# Mutating a nanobody against the RNA polymerase omega subunit

Target, the omega subunit of bacterial DNA-directed RNA polymerase: MVCLDEVTPVIKPTLEELLDQVENKYALVIATAKRARQVKDGSLPMVDIDSANPVTVALEEIATGKIRVEE

Starting binder, a 122-residue nanobody (VHH): DVQLVESGGGSVQAGGSLRLSCAASGRTFSDLAMAWFRQAPGKEREFVVAIRISRGTTSYADSVKGRFTISVDNAKDTVYLQMNSLKPEDTAVYYCAAGNFLSGREDYYFYWGLGTQVTVSS

A model of the two together, with the target as the first chain:
């Protein structure tokens, strides 16, 4: 019997998925790019995920409320 | 910060109905995605339904489709969960949750109520 506790990966948000949910798409794109640059430049992620990709980290942070998207 | 207060839980016989309420305060209601999750004894918390308030877009878990309906009262900053045709397996603590994006993932929601008990007896 396969143990399921470590083989059920969580689907990470995509930029397209989050863009479909906001009125100000420009603000979301800018916030994502700005945060991804910070992570790439050495800022500590605010989320614990299995990806080192700065854009993926930024999207996870935005989706889970660690980063506020301002207009 | 957002405060969420659930109400409307209780005991009913199988086949009965209950309506849960979740009143939100502290932020602009129309900016929220809100969801109901439930946790039965000895089980993991599971997604029930979510709504993106501004769009009215909803997503339901398969186990409740056709029986549960989420709705909103923008004048009272409140969401409702109408639960019809209740079954014993619907017995759980029901939690209201809020975040910025609609999802079935628990970690999209960073404001949580304390929960309200729903008990369905056979």
């Amino acid at each position: 019997m396969v143990c399921l506790d470590e083989v059920t990966p969580v689907i990470k948000p995509t930029l397209e998925e989050l863009l479909d949910q906001v009125e100000n798409k420009y603000a979301l794109v800018i916030a994502t790019a700005k945060r991804a640059r910070q992570v790439k430049d050495g800022s500590l992620p605010m989320v614990d995920i299995d990806s080192a990709n700065p854009v993926t980290v930024a999207l996870e942070e935005i989706a889970t409320g660690k980063i506020r998207v301002e207009e | 910060d957002v405060q969420l207060v659930e109400s409307g839980g209780g005991s009913v016989q199988a086949g009965g109905s209950l309506r849960l309420s979740c009143a939100a305060s502290g932020r602009t209601f129309s900016d929220l995605a809100m969801a109901w999750f439930r946790q039965a004894p000895g089980k993991e918390r599971e997604f029930v339904v979510a709504i993106r308030i501004s769009r009215g877009t909803t997503s339901y878990a398969d186990s409740v489709k056709g029986r549960f309906t989420i709705s909103v009262d923008n004048a009272k900053d409140t969401v409702y969960l109408q639960m019809n045709s209740l079954k014993p397996e619907d017995t759980a603590v029901y939690y209201c949750a809020a975040g910025n994006f609609l999802s079935g993932r628990e970690d999209y929601y960073f404001y949580w109520g304390l929960g309200t008990q729903v008990t369905v007896s056979s």

The site included target residues L18, D20, Q21, K25, E60, I62, A63 and T64 in helices, and V10, I11, P13, V22 and G65 in loops. The starting binder approached it mainly through CDR3. Numbering runs sequentially along each chain and follows no antibody scheme.

All structures and outcomes here were computed, and none was measured. Each candidate was made from the parent sequence, the best design up to that point, and compared with it.

## 1. Y108→F

The Y108→F mutant was predicted to bind about as well as the parent sequence. In CDR3, the tyrosine had rested against target A63, while phenylalanine also reached P13 and T64. The hydroxyl appeared dispensable, but the wider contact brought no gain, and the mutation was not kept.

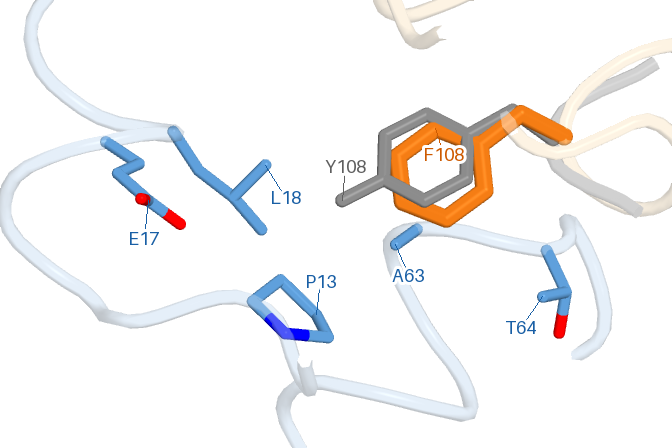
Y108→F near target P13, A63 and T64, with the old side chain gray, the new one orange and target residues blue. These views use one predicted model apiece and draw its polar contacts as dashes; the discussion ignores those that don't recur across predictions.

## 2. R52→Y

With R52→Y, the modelled grip was looser than the parent's. The CDR2 arginine had hydrogen-bonded to the backbone of target Q21, and the tyrosine variant could not be placed reliably. A rigid ring may have fitted poorly where a flexible chain had been.

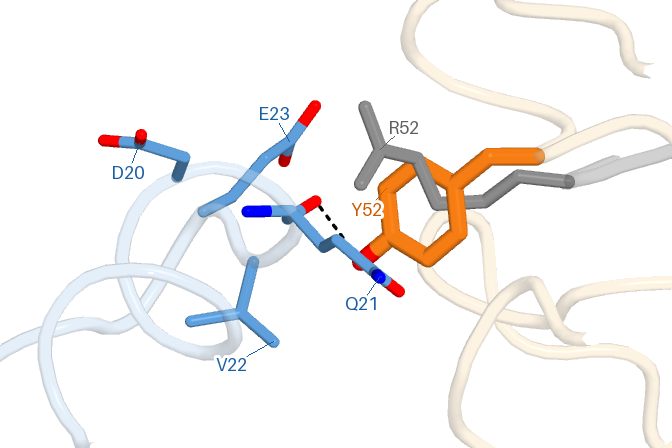
R52→Y near target D20, Q21 and V22.

## 3. R105→Q

Set against the parent sequence, R105→Q was inferior in predicted binding. This CDR3 arginine had lain against target V10, hydrogen-bonded to the I11 backbone and formed a salt bridge with E60. Glutamine, shorter and neutral, could not supply that charge pairing, which may explain why no dependable pose emerged.

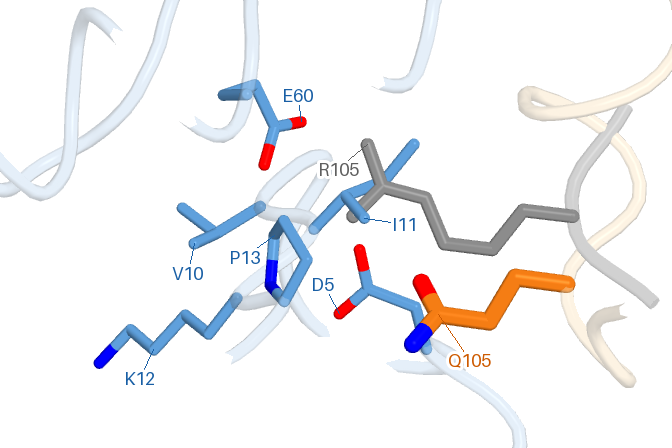
R105→Q near target V10, I11 and E60.

## 4. F101→G

F101→G severely hurt computed binding. The CDR3 phenylalanine had nestled among target L18, Q21, V22, I62 and A63, a largely nonpolar patch. Glycine left nothing to cover that surface and probably loosened the loop too, and the binder's position became uncertain.

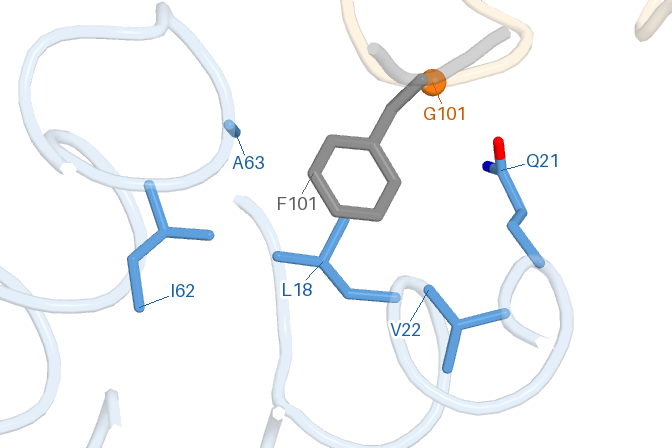
F101→G, with the variant laid onto the earlier design's pose, near target L18, Q21, V22, I62 and A63.

## 5. R52→L

With R52→L present, the predicted hold tightened. The hydrogen bond to the target Q21 backbone gave way to leucine packing against the same residue. A compact nonpolar contact apparently served better here than a long, charged hydrogen-bond donor. This candidate became the parent sequence.

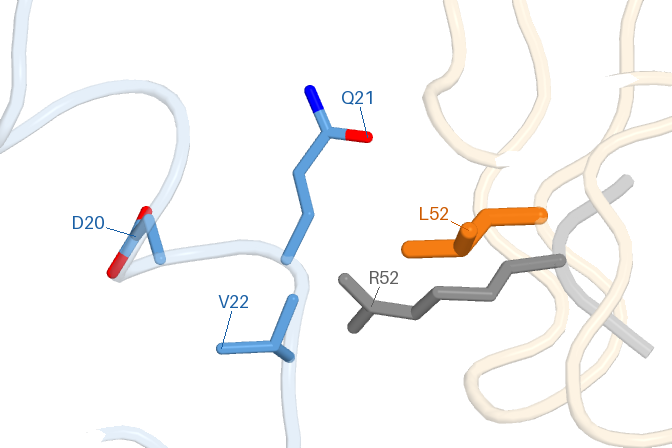
R52→L near target D20, Q21 and V22.

## 6. R105→G

The R105→G mutant was expected to bind far less avidly than the parent. Removing the side chain took away both the hydrogen bond to the target I11 backbone and the salt bridge with E60, and left no trustworthy pose. Added flexibility in CDR3 may have compounded the loss.

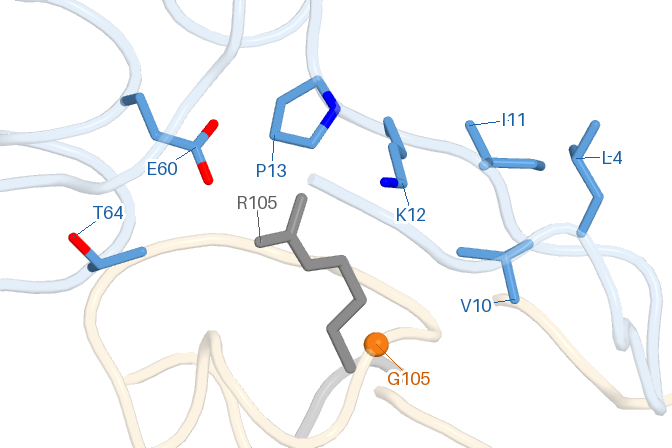
R105→G near target V10, I11 and E60.

## 7. M34→R

Once M34→R was made, the computed grip weakened. Neither residue at this CDR1 position touched the target consistently, so contacts did not explain the result. This side chain usually points into the nanobody core, where a charge could have disturbed the support for the loops.

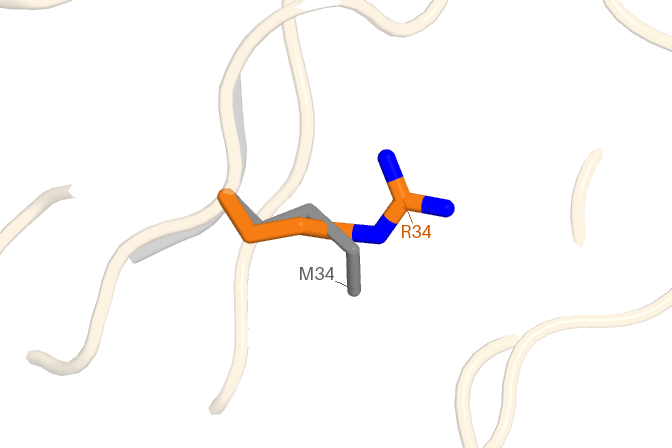
M34→R, with no target residue close enough to be drawn.

## 8. R105→H

The R105→H variant fell below the parent sequence in predicted binding. Histidine kept neither of arginine's links to target I11 and E60, and made no lasting contact of its own. Binder D107 also ceased to sit near the like-charged E60, without rescuing the candidate. Together with glutamine and glycine, this suggested that the position needed arginine's reach and positive charge.

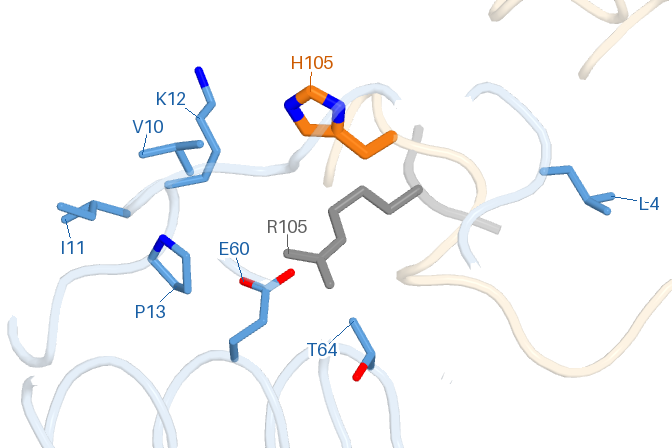
R105→H near target V10, I11 and E60.

## 9. D107→S

D107→S hurt modelled binding. The CDR3 aspartate had packed against target T64 while lying close to E60, another negative charge. Serine removed that apparent repulsion but only grazed either residue. The lost packing may have outweighed any relief, or the aspartate may have helped shape the loop.

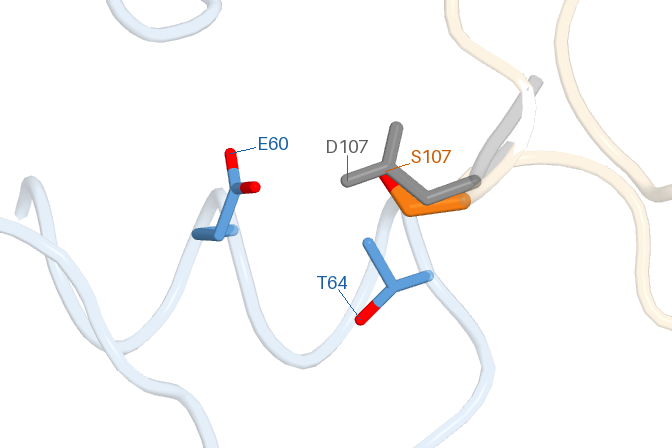
D107→S near target E60 and T64.

## 10. Y108→V

Given Y108→V, the hold was predicted to loosen. Valine scarcely reached target A63, on which the tyrosine had rested. Since phenylalanine had been tolerated, the likely shortcoming was the loss of a ring large enough to span the gap.

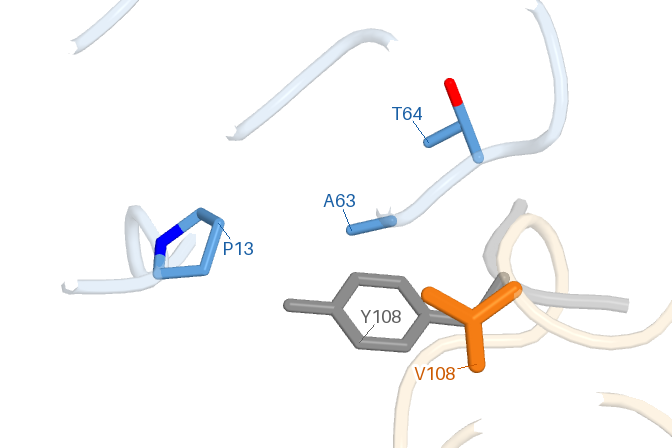
Y108→V near target P13, A63 and T64.

## 11. D31→K

The D31→K mutant was predicted to bind more avidly than the parent. Neither side chain at this CDR1 position made a persistent target contact in this comparison. The target carries more acidic than basic residues, so the charge reversal may have helped at longer range. The mutation was carried forward.

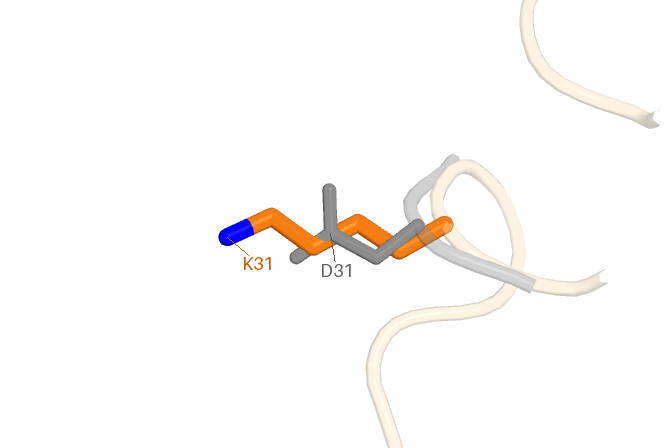
D31→K, with no target residue close enough to be drawn.

## 12. Y108→F/F110→M

With Y108→F/F110→M, the modelled grip was tighter than the parent's. In CDR3, F108 again extended the contact from target A63 to P13 and T64. M110 retained the old ring's contact with G65 but gave up T64, and the pose shifted.

Y108→F alone had been neutral in an earlier parent and F110→M was never tried alone, so the gain could not be assigned to either. The flexible methionine may have let the neighbouring ring settle better. Both mutations were kept.

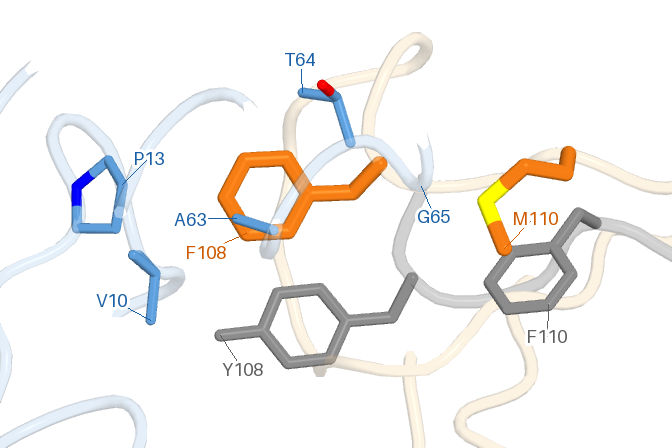
Y108→F/F110→M near target P13, A63, T64 and G65.

## 13. S103→T

Compared with the parent sequence, S103→T was far inferior in computed binding. The serine had no stable target contact, yet the threonine variant yielded no reliable pose. Contacts offered no explanation, although a branched side chain might have distorted the stretch of CDR3 carrying F101 and R105.

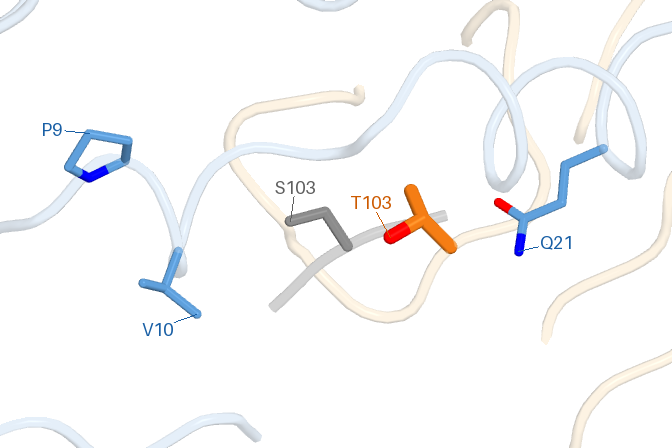
S103→T near target P9, V10 and Q21.

## 14. L52→I/R55→S

L52→I/R55→S hurt predicted binding. Isoleucine still packed against target Q21. Also in CDR2, R55 had hydrogen-bonded to the target D20 backbone while sitting near the like-charged K25, whereas serine made no regular contact. The pose shifted. Either the lost hydrogen bond or the altered branching at position 52 could have been responsible.

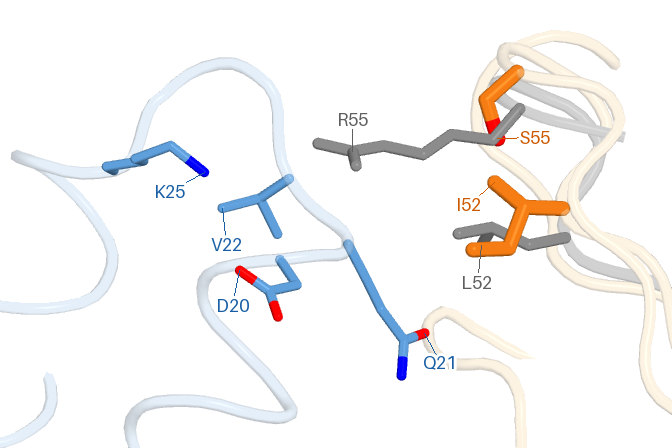
L52→I/R55→S near target D20, Q21 and K25.

## 15. L52→F

With L52→F in place, the computed hold loosened sharply. Phenylalanine met target Q21 as leucine had, but the binder moved to a different pose. Taken with the tyrosine result, this suggested that an aromatic ring was too bulky or rigid for this spot.

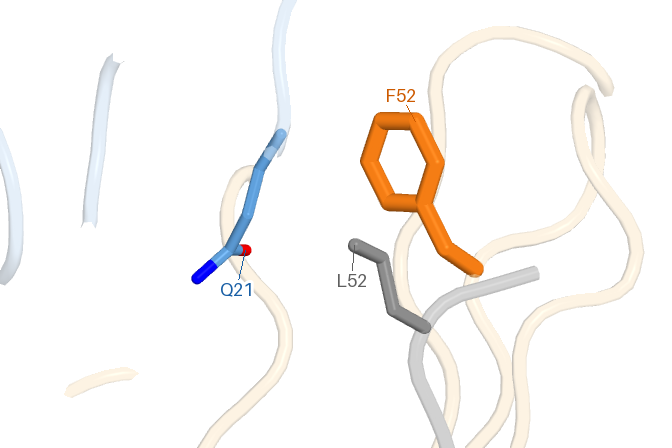
L52→F near target Q21.

## 16. S59→N

The S59→N mutant was expected to bind more avidly than the parent. Neither residue at this CDR2 position engaged the target steadily, though the pose shifted. The benefit may have come indirectly, through how the binder sat, but no contact accounted for it. This candidate became the parent sequence.

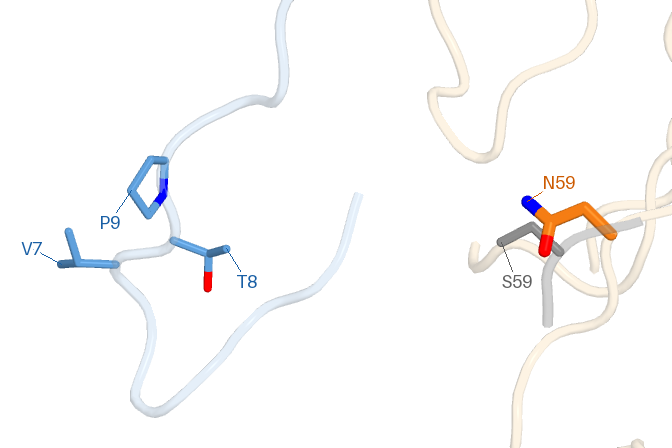
S59→N near target V7, T8 and P9.

## 17. S54→A/D107→Q

Once S54→A/D107→Q was made, the predicted grip was much looser. In CDR2, alanine lost the serine's faint touch on target Q21. Glutamine at 107 removed the like-charge pairing with target E60 but only brushed T64. A salt bridge that binder K31 made with target E71 in this parent also disappeared. The two mutations could not be separated, though weaker T64 packing echoed D107→S.

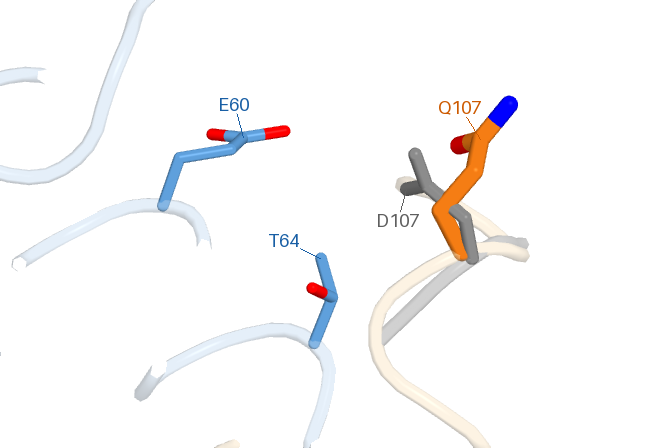
D107→Q near target E60 and T64.

## 18. F101→H

The F101→H variant was far poorer than the parent sequence in modelled binding, and its placement was uncertain. Histidine kept a ring, but a smaller and more polar one, presumably ill suited to the patch around target L18, V22, I62 and A63. As with glycine, the result pointed to a need for hydrophobic bulk.

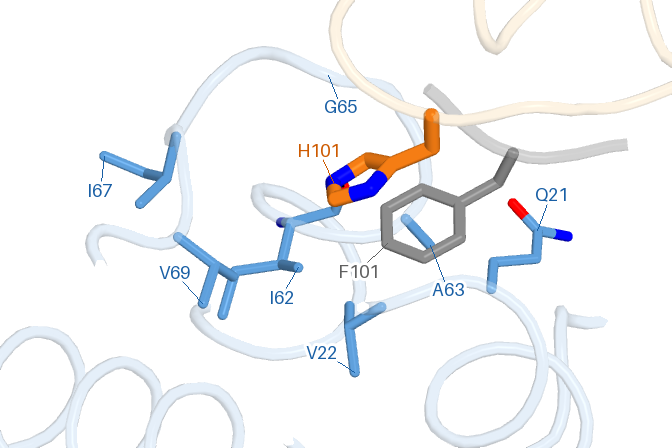
F101→H near target Q21, V22, I62 and A63.

## 19. F108→E

F108→E greatly hurt predicted binding. The ring had covered target P13, A63 and T64, and the glutamate variant had no convincing pose. This mostly nonpolar surface offered little to compensate a carboxylate for losing its surrounding water.

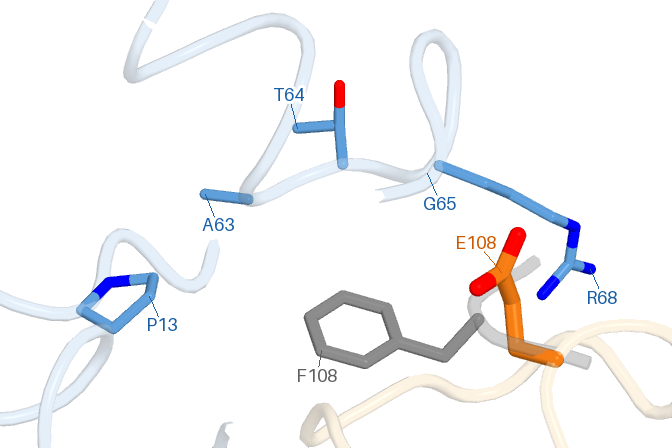
F108→E near target P13, A63 and T64.

## The resulting design

The best design was candidate 16, carrying D31→K/R52→L/S59→N/Y108→F/F110→M. It was predicted to bind far better than the starting nanobody, with a confidently modelled interface.

Final sequence: DVQLVESGGGSVQAGGSLRLSCAASGRTFSKLAMAWFRQAPGKEREFVVAILISRGTTNYADSVKGRFTISVDNAKDTVYLQMNSLKPEDTAVYYCAAGNFLSGREDFYMYWGLGTQVTVSS

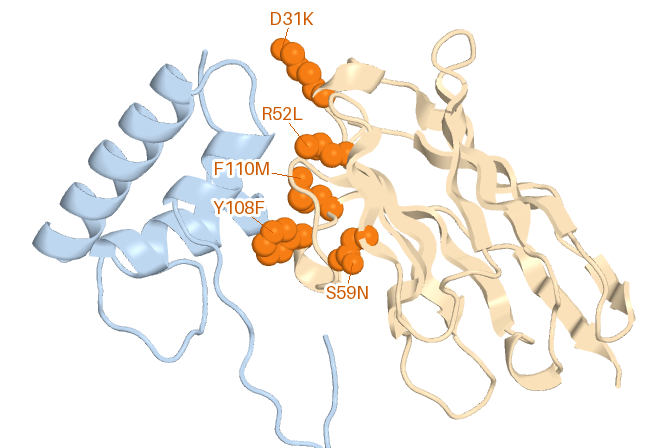
The whole final complex, with the target pale blue, the binder pale orange and side chains that differ from the start as orange spheres.

## What this target wants from a binder

The predictions favored an interface carried by CDR3. It needed a large hydrophobic ring at binder position 101, against target L18, Q21, V22, I62 and A63, and arginine at 105, reaching the I11 backbone and E60. An aromatic residue at 108 suited the surface around target A63, with F108 and M110 favored as a pair. The backbone of binder L102 hydrogen-bonded to target Q21 in both the starting and final designs.

Outside CDR3, the predictions favored leucine at 52 against target Q21, lysine at 31, which ultimately paired with target E71, and asparagine at 59, for reasons the contacts left open.

They disfavored shrinking F101 or making it polar, replacing R105, placing a ring at 52, and putting a small or acidic residue at 108. Binder D107 and R55 were best left in place despite nearby like charges on the target, although R55 was changed only alongside another mutation. Binder M34 and S103 were also best retained, since mutating them lowered predicted binding even though neither had a steady contact to lose.